# An antibody Fv against a gammaproteobacterial DNA-binding protein

Target, a DNA-binding protein from Gammaproteobacteria: MPNTSITEQARQQARENLVKRGQSAKDFAEQHNLNPSTVYAVLSGQSRCRRGEAHRAAVLLGIKDGVIEQ

Starting Fv: VH: EVQLVQSGAEVKKPGASVKVSCKASGYTFTVYMMHWVRQAPGQGLEWIGGIQPLYGAQIYRRKFQGRVTMTADTSTSTVYMELSSLRSEDTAVYYCARSNGTPFPYWGQGTLVTVSS VL: DVQVTQSPSSLSASVGDRVTITCRSSQSLLLDSGNNGLSWYLHKPGKAPQLLIYEASKRASGVPDRFSGSGSGTDFTLTISSLQPEDFATYYCMQSLDLLRTFGQGTKVEIK

Backbone model:
Amino acid sequence: MPNTSITEQARQQARENLVKRGQSAKDFAEQHNLNPSTVYAVLSGQSRCRRGEAHRAAVLLGIKDGVIEQ
Amino acid sequence: EVQLVQSGAEVKKPGASVKVSCKASGYTFTVYMMHWVRQAPGQGLEWIGGIQPLYGAQIYRRKFQGRVTMTADTSTSTVYMELSSLRSEDTAVYYCARSNGTPFPYWGQGTLVTVSS
Amino acid sequence: DVQVTQSPSSLSASVGDRVTITCRSSQSLLLDSGNNGLSWYLHKPGKAPQLLIYEASKRASGVPDRFSGSGSGTDFTLTISSLQPEDFATYYCMQSLDLLRTFGQGTKVEIK
């Protein structure tokens, strides 16, 4: 089975960063024009974050190293 | 061409802080994550952490959490790494490195930080 | 935590020798894409590290074809088919399975 590129340590750091900024996952999603359910899935580890909106969310949250496309 | 130009060498006393800059050019600054790597004398390469400049999200190696802060200034295309509560073992050359997602194809020239009593 | 260990820690070789360096990871570095999150770097004193190999086996731009990488999963090898004077340096593997990076401890290649 291939590994994902995201660890629980990285997800925990992202959740802590949101708390430090006073942002909910929903607030973050609205700020970046993302579906809140996508952000929840990324933060919980239920998404592989390979492509599209989940990839963009993971990179913006700082839990995946990747390219942000406009 | 991609260039990463770092600030000059620093000499610090134990307990002080140091802030090293890395100015990027030749690409869209916010697209790629910036990482920091150091090498102490006689030691190997050690990854410190990274920052995504668009949102400013950081990730740090656990060893450095609480002592390191990375920031980005998109108006000058510059990343900063600040390391506080310096000790003699923090003496090292500090590099910024831009990722392409996984490898580090571009590196700054390095900044020597010397911590001496 | 992903650990990577290089072997050997150092070696002595002559110009023209074939050199192999291994990197072993505590976890599989095979990604969903089918690529491996493993890269190799060359580092000389006073210079920035230089990317040689990425995704276990792909040569970076401008890297001579005497450098090759192989392996998948947990075991990886860097090979220099015919060592040149400029190849005496310390070599590092780096895992990039996720956001966190870990370098191997390095392999110093010295002139015999």

The site combined the target's N-terminal loop and the helix following it, a helix ending at L61, and the C-terminal loop from G62 to Q70. The heavy chain lay against the helices and the C-terminal loop, the light chain reached the N-terminal loop, and both met at target D65.

Residues are numbered sequentially along each chain, without an antibody numbering scheme. All structures were computer models, and all binding effects were predicted from them rather than measured. Each step made one change to the best design so far and was compared with it.

## Heavy-chain CDR2 and the target helices

In step 1, heavy-chain I59H made the Fv neither a tighter nor a looser predicted partner. The isoleucine had rested against target Q13, whereas the histidine touched A10 and hydrogen-bonded to the G62 backbone. Meanwhile, heavy-chain L54 lost its contact with target I68, and heavy-chain R62 its hydrogen bond to target Q9. Gains and losses may have cancelled, and the starting design stayed in place.

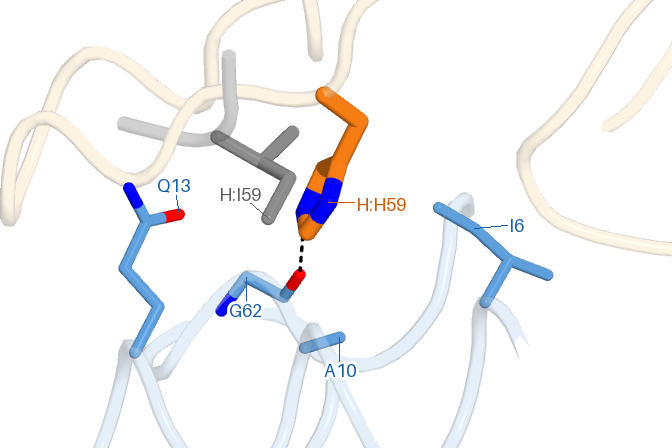
Heavy-chain I59H, with the old side chain in gray, the new one in orange, and target I6, A10, Q13 and G62 in blue. Dashes in these pictures mark polar contacts in a single prediction; the text counts only contacts that most of the models share.

Heavy-chain Q52I, in step 2, was expected to weaken binding. The glutamine had lain against target V59 and I68, but the isoleucine variant could not be placed reliably. Although those neighbours are hydrophobic, a side chain that branches close to the backbone may have fitted less easily than the flexible glutamine. Q52 was kept.

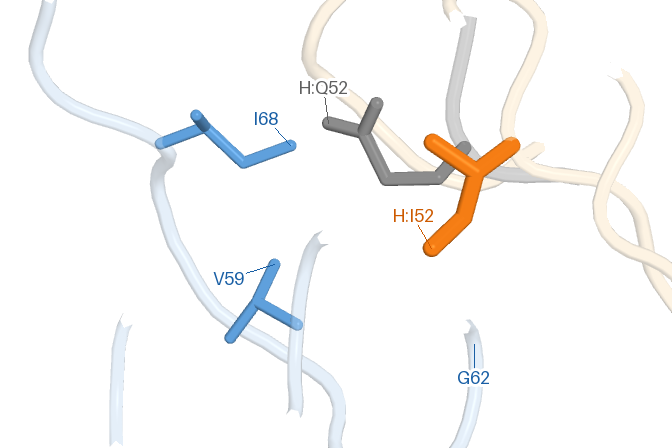
Heavy-chain Q52I beside target V59, G62 and I68.

The heavy-chain Y55S variant of step 3 gained a great deal of predicted affinity. The tyrosine had spread across target R21, F28, H32 and L60 and hydrogen-bonded to Q23. Serine kept only the contact with L60 and added a hydrogen bond to its backbone. A small hydroxyl side chain plausibly suited the end of this helix, where backbone groups can lack partners, better than a bulky ring with a wider reach. Y55S was carried forward.

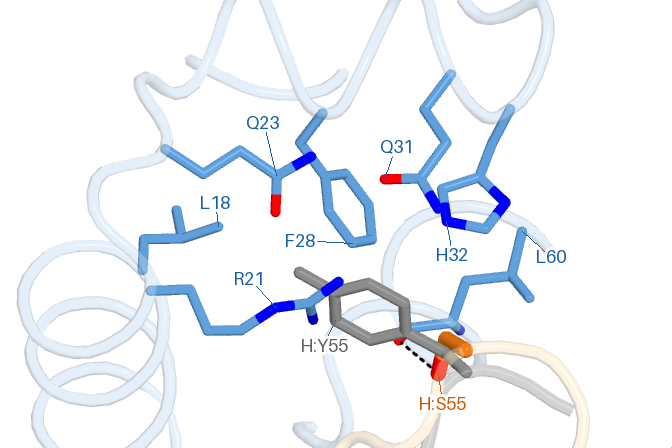
Heavy-chain Y55S among target R21, Q23, F28, H32 and L60.

With heavy-chain S55H in step 4, the modelled association deteriorated sharply. Serine's packing and backbone hydrogen bond at target L60 gave way to a model too uncertain to read. Histidine can form hydrogen bonds too, so the likelier difficulty was the size of its ring, as with tyrosine. S55 stayed.

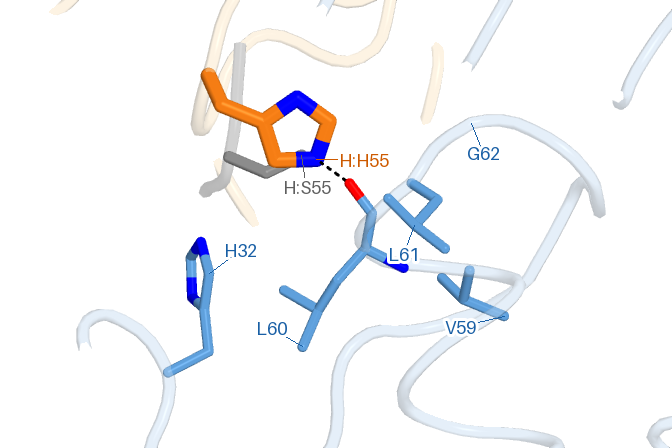
Heavy-chain S55H near target H32, V59, L60, L61 and G62.

## The CDR1 loops and heavy-chain position 55

In step 5, light-chain D32V made the Fv a much looser predicted partner. The aspartate had formed salt bridges with target R48 and R50 and leaned against R50. The valine variant gave no dependable binding arrangement. Removing a negative charge beside these arginines was one possible cause, and disturbing the loop with a branched hydrophobic residue was another. The change was dropped.

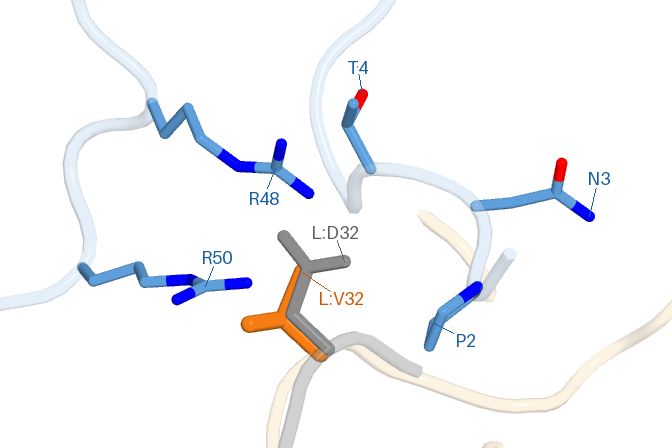
Light-chain D32V laid onto the earlier design's pose, with target P2, N3, T4, R48 and R50.

Heavy-chain H35R, in step 6, was expected to reduce binding. The histidine had hydrogen-bonded to target D65, and the arginine packed against that residue and formed a salt bridge. Heavy-chain V31 also reached target Q70, but light-chain R101 stopped packing against D65. Another large cation may have crowded an aspartate that already had a charged partner. H35 was retained.

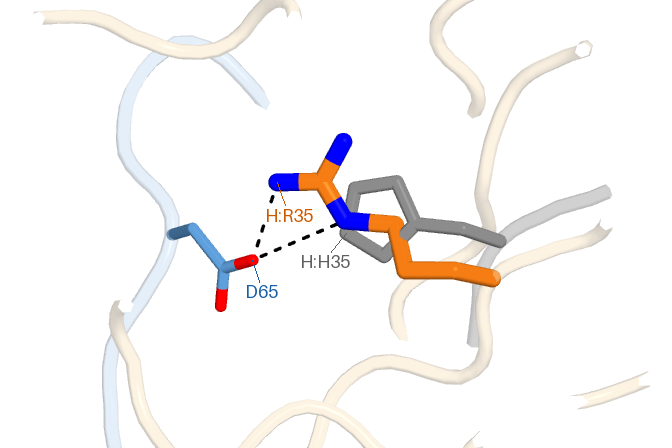
Heavy-chain H35R beside target D65.

The heavy-chain Y32G variant of step 7 suffered a large loss of predicted affinity. The tyrosine had covered target V67, while glycine only grazed G66. Next door, heavy-chain V31 lost its backbone-to-backbone hydrogen bond with target I68. The ring probably both supplied hydrophobic contact and steadied the loop for backbone pairing, jobs that a flexible glycine would do poorly. Y32 stayed.

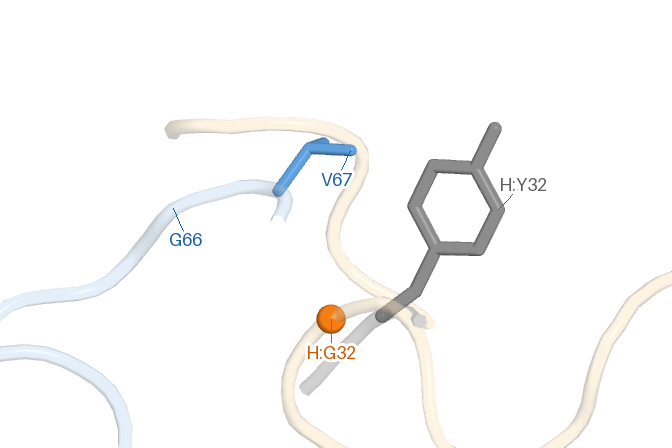
Heavy-chain Y32G beside target G66 and V67.

With heavy-chain S55R in step 8, the computed association became much weaker. Serine had sat against target L60 and bonded to its backbone, whereas the arginine variant had no trustworthy placement. Tyrosine, histidine and arginine had now all ranked far below serine despite their different chemistry, which suggested limited room here. The best design so far still carried Y55S alone.

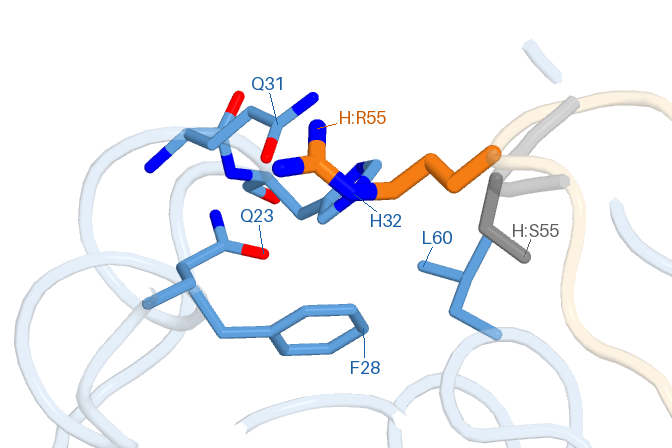
Heavy-chain S55R laid onto the earlier design's pose, with target Q23, F28, Q31, H32 and L60.

## The target's terminal loops

In step 9, light-chain R101G left the target with a far looser predicted partner. The arginine had packed against target D65 and formed a salt bridge with it, while glycine made no lasting contact. The binding pose shifted, and light-chain S28 lost its backbone hydrogen bond to target N3. The charge pair therefore seemed to help position the light chain as a whole. The change was set aside.

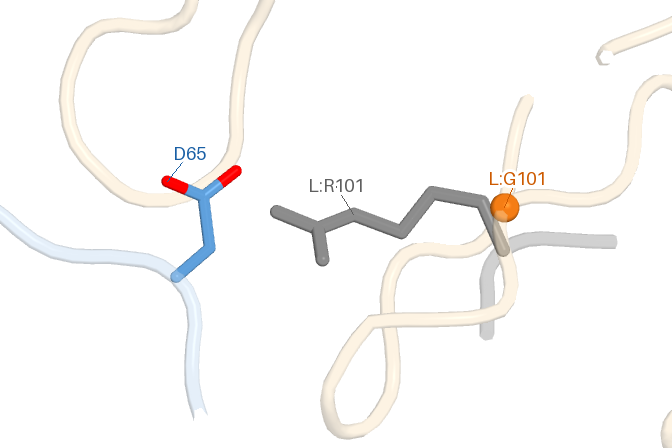
Light-chain R101G beside target D65.

Light-chain L31I, in step 10, was expected to leave binding about as it was. The leucine had only brushed target P2, N3 and S5, and the isoleucine held no consistent contact. Light-chain L97 also came away from target N3. These contacts apparently contributed little, and L31 was kept.

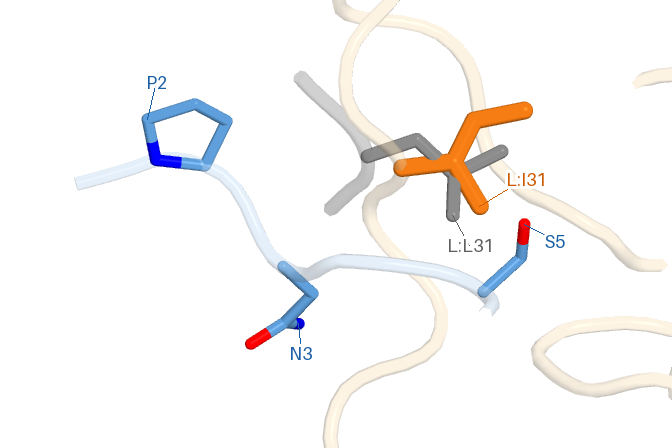
Light-chain L31I near target P2, N3 and S5.

The heavy-chain V31R variant of step 11 gained predicted affinity. Valine had packed against target V67 and I68 and paired its backbone with that of I68. Arginine preserved the V67 contact and the pairing, and added a further hydrogen bond to the I68 backbone and a salt bridge with E69. Its long stem and polar tip seemed to suit a stretch that is both hydrophobic and acidic, although heavy-chain A57 lost contact with target L61. V31R joined Y55S in the best design so far.

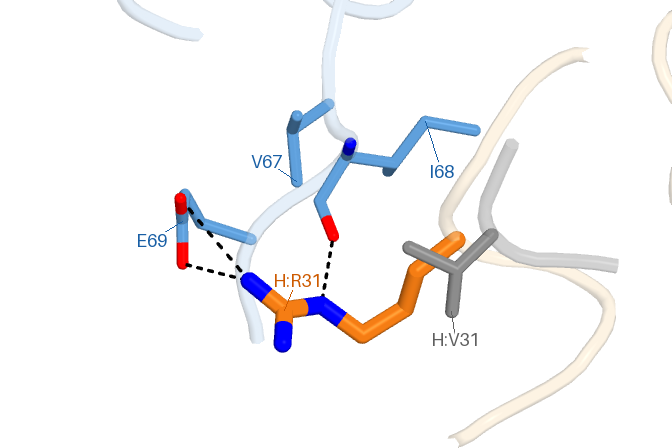
Heavy-chain V31R alongside target V67, I68 and E69.

With heavy-chain M33R in step 12, the modelled association deteriorated. Methionine and arginine both lay against target D65, but the arginine formed no salt bridge. Contacts appeared elsewhere: heavy-chain A57 with target L61, heavy-chain I59 with target A10, and a hydrogen bond from the heavy-chain Q58 backbone to target N17. These gains did not explain the result, which may have reflected the cost of burying an unpaired charge. M33 stayed.

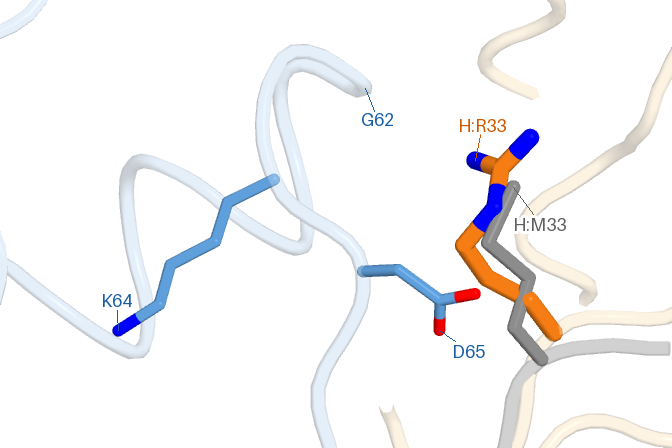
Heavy-chain M33R near target G62, K64 and D65.

In step 13, light-chain R101K left the Fv an essentially unchanged partner in the prediction. Lysine reproduced both the packing and the salt bridge that arginine had made with target D65. Set beside the glycine result, this suggested that the position needed a long, positively charged side chain and that either would serve. R101 was retained.

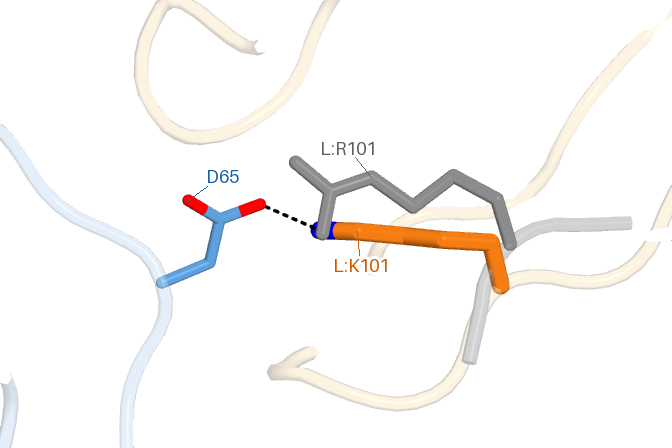
Light-chain R101K beside target D65.

## The CDR3 loops

Light-chain L99R, in step 14, was expected to improve binding. Leucine had rested on target I63, K64 and D65. Arginine kept I63 and K64, left D65, reached A10 and hydrogen-bonded to the G62 backbone. No salt bridge appeared, so the benefit probably came from reach and hydrogen bonding, with the arginine's stem standing in for leucine. L99R was carried forward with the two heavy-chain changes.

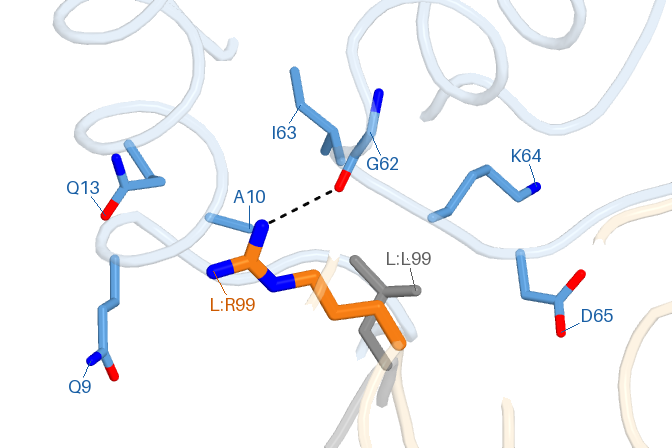
Light-chain L99R among target A10, G62, I63, K64 and D65.

The light-chain D98Q variant of step 15 roughly kept the predicted affinity of the best design so far. Aspartate had touched target S5. Glutamine touched both S5 and T7 and hydrogen-bonded to the T4 backbone. The extra contacts brought no clear benefit, perhaps because they merely replaced interactions with water. The change was not adopted.

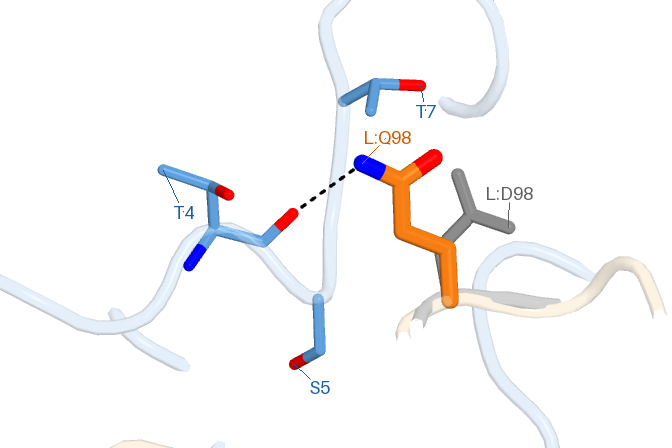
Light-chain D98Q beside target T4, S5 and T7.

With light-chain L100P in step 16, the computed association weakened. Neither leucine nor proline held a persistent contact with the target in this background, so the effect appeared to be indirect. Light-chain R99 gained a hydrogen bond to the target I63 backbone but lost its packing against K64. Farther off, light-chain L30 lost its backbone pairing with target N3, and light-chain D32 its contact with target T4. Proline's restricted backbone may have reshaped CDR3 and disturbed the neighbouring CDR1. L100 stayed.

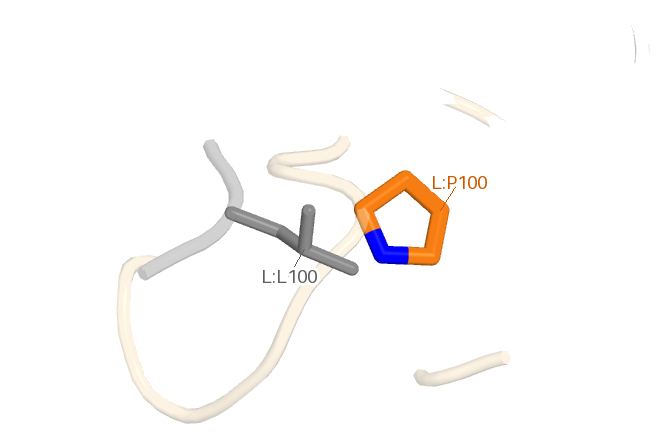
Light-chain L100P, with no target residue close enough to be drawn.

In step 17, light-chain D98E gave the target about as tight a predicted partner as before. Aspartate's contact with target S5 was replaced by a glancing approach to T7, and light-chain D32 no longer rested on target T4. Aspartate, glutamine and glutamate had ranked alike, suggesting that neither the charge nor a small difference in length mattered much here. D98 was kept.

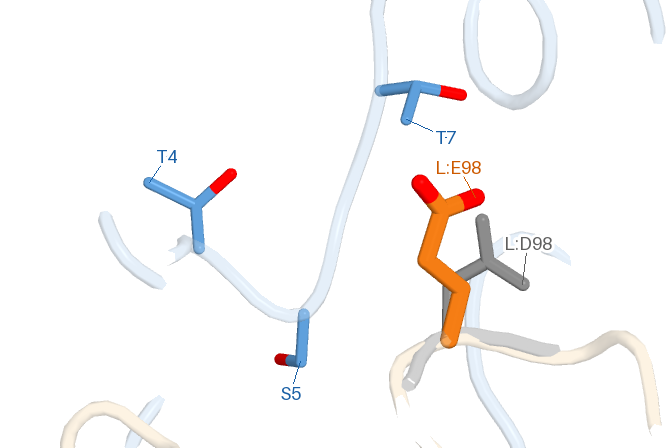
Light-chain D98E beside target T4, S5 and T7.

Heavy-chain N100Y, in step 18, was expected to weaken binding. Asparagine had scarcely reached target V67. Tyrosine packed against it, but heavy-chain R31 lost the packing against target I68 that it made in the best design so far. The ring may have intruded on a stretch already occupied by heavy-chain CDR1. The change was dropped.

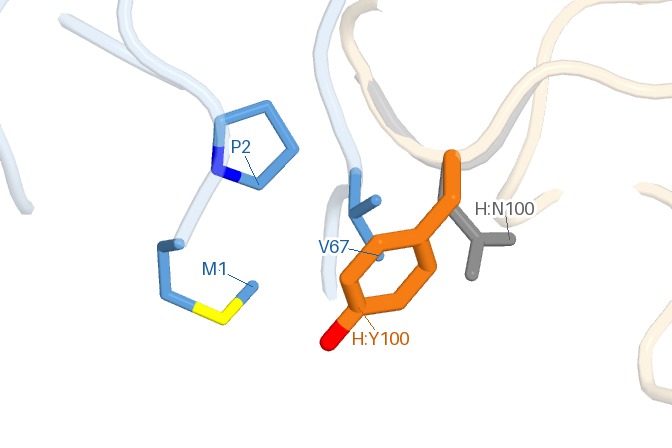
Heavy-chain N100Y near target M1, P2 and V67.

## The whole interface

The best design overall carried heavy-chain V31R/Y55S and light-chain L99R. It was predicted to bind far better than the starting Fv, and its interface was modelled with confidence.

Final Fv: VH: EVQLVQSGAEVKKPGASVKVSCKASGYTFTRYMMHWVRQAPGQGLEWIGGIQPLSGAQIYRRKFQGRVTMTADTSTSTVYMELSSLRSEDTAVYYCARSNGTPFPYWGQGTLVTVSS VL: DVQVTQSPSSLSASVGDRVTITCRSSQSLLLDSGNNGLSWYLHKPGKAPQLLIYEASKRASGVPDRFSGSGSGTDFTLTISSLQPEDFATYYCMQSLDRLRTFGQGTKVEIK

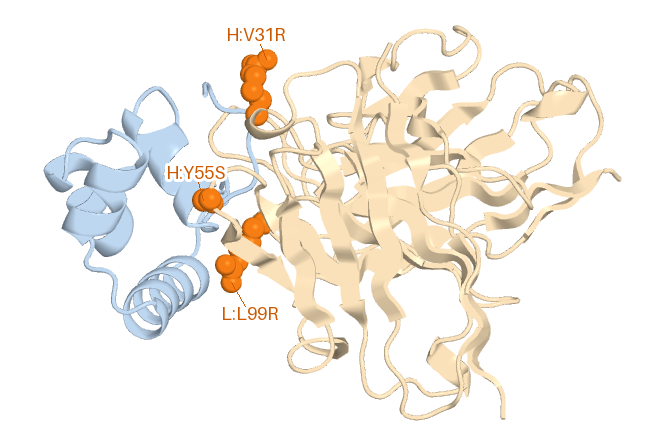
The whole final complex, with the target in pale blue, the binder in pale orange, and the side chains that differ from the start as orange spheres.

The predictions favored a binder centred on the target's C-terminal loop. Target D65 was best served by a long cation at light-chain 101, either arginine or lysine, together with hydrogen bonds from heavy-chain H35 and S99 and packing from heavy-chain M33. Along target V67 and I68, the preferred arrangement was the ring of heavy-chain Y32 beside an arginine at heavy-chain 31. That arginine's bonds to the I68 backbone persisted in the final model, while its salt bridge with E69 did not.

The other retained changes also reached the target backbone: a small hydroxyl side chain at heavy-chain 55 for target L60, and a long hydrogen-bond donor at light-chain 99 for target G62. Heavy-chain Q52 and light-chain D32 were preferred to the branched hydrophobic residues tried, although in the final model D32 lay along target N3 and T4 without its earlier salt bridges. Light-chain 31 and 98 tolerated similar residues.

The predictions argued against bulk at heavy-chain 55 or 100, extra arginines beside target D65 at heavy-chain 33 or 35, glycine at heavy-chain 32 or light-chain 101, and proline at light-chain 100. They favored side chains that fitted the available room and bonded to the target backbone while preserving the contacts around target D65.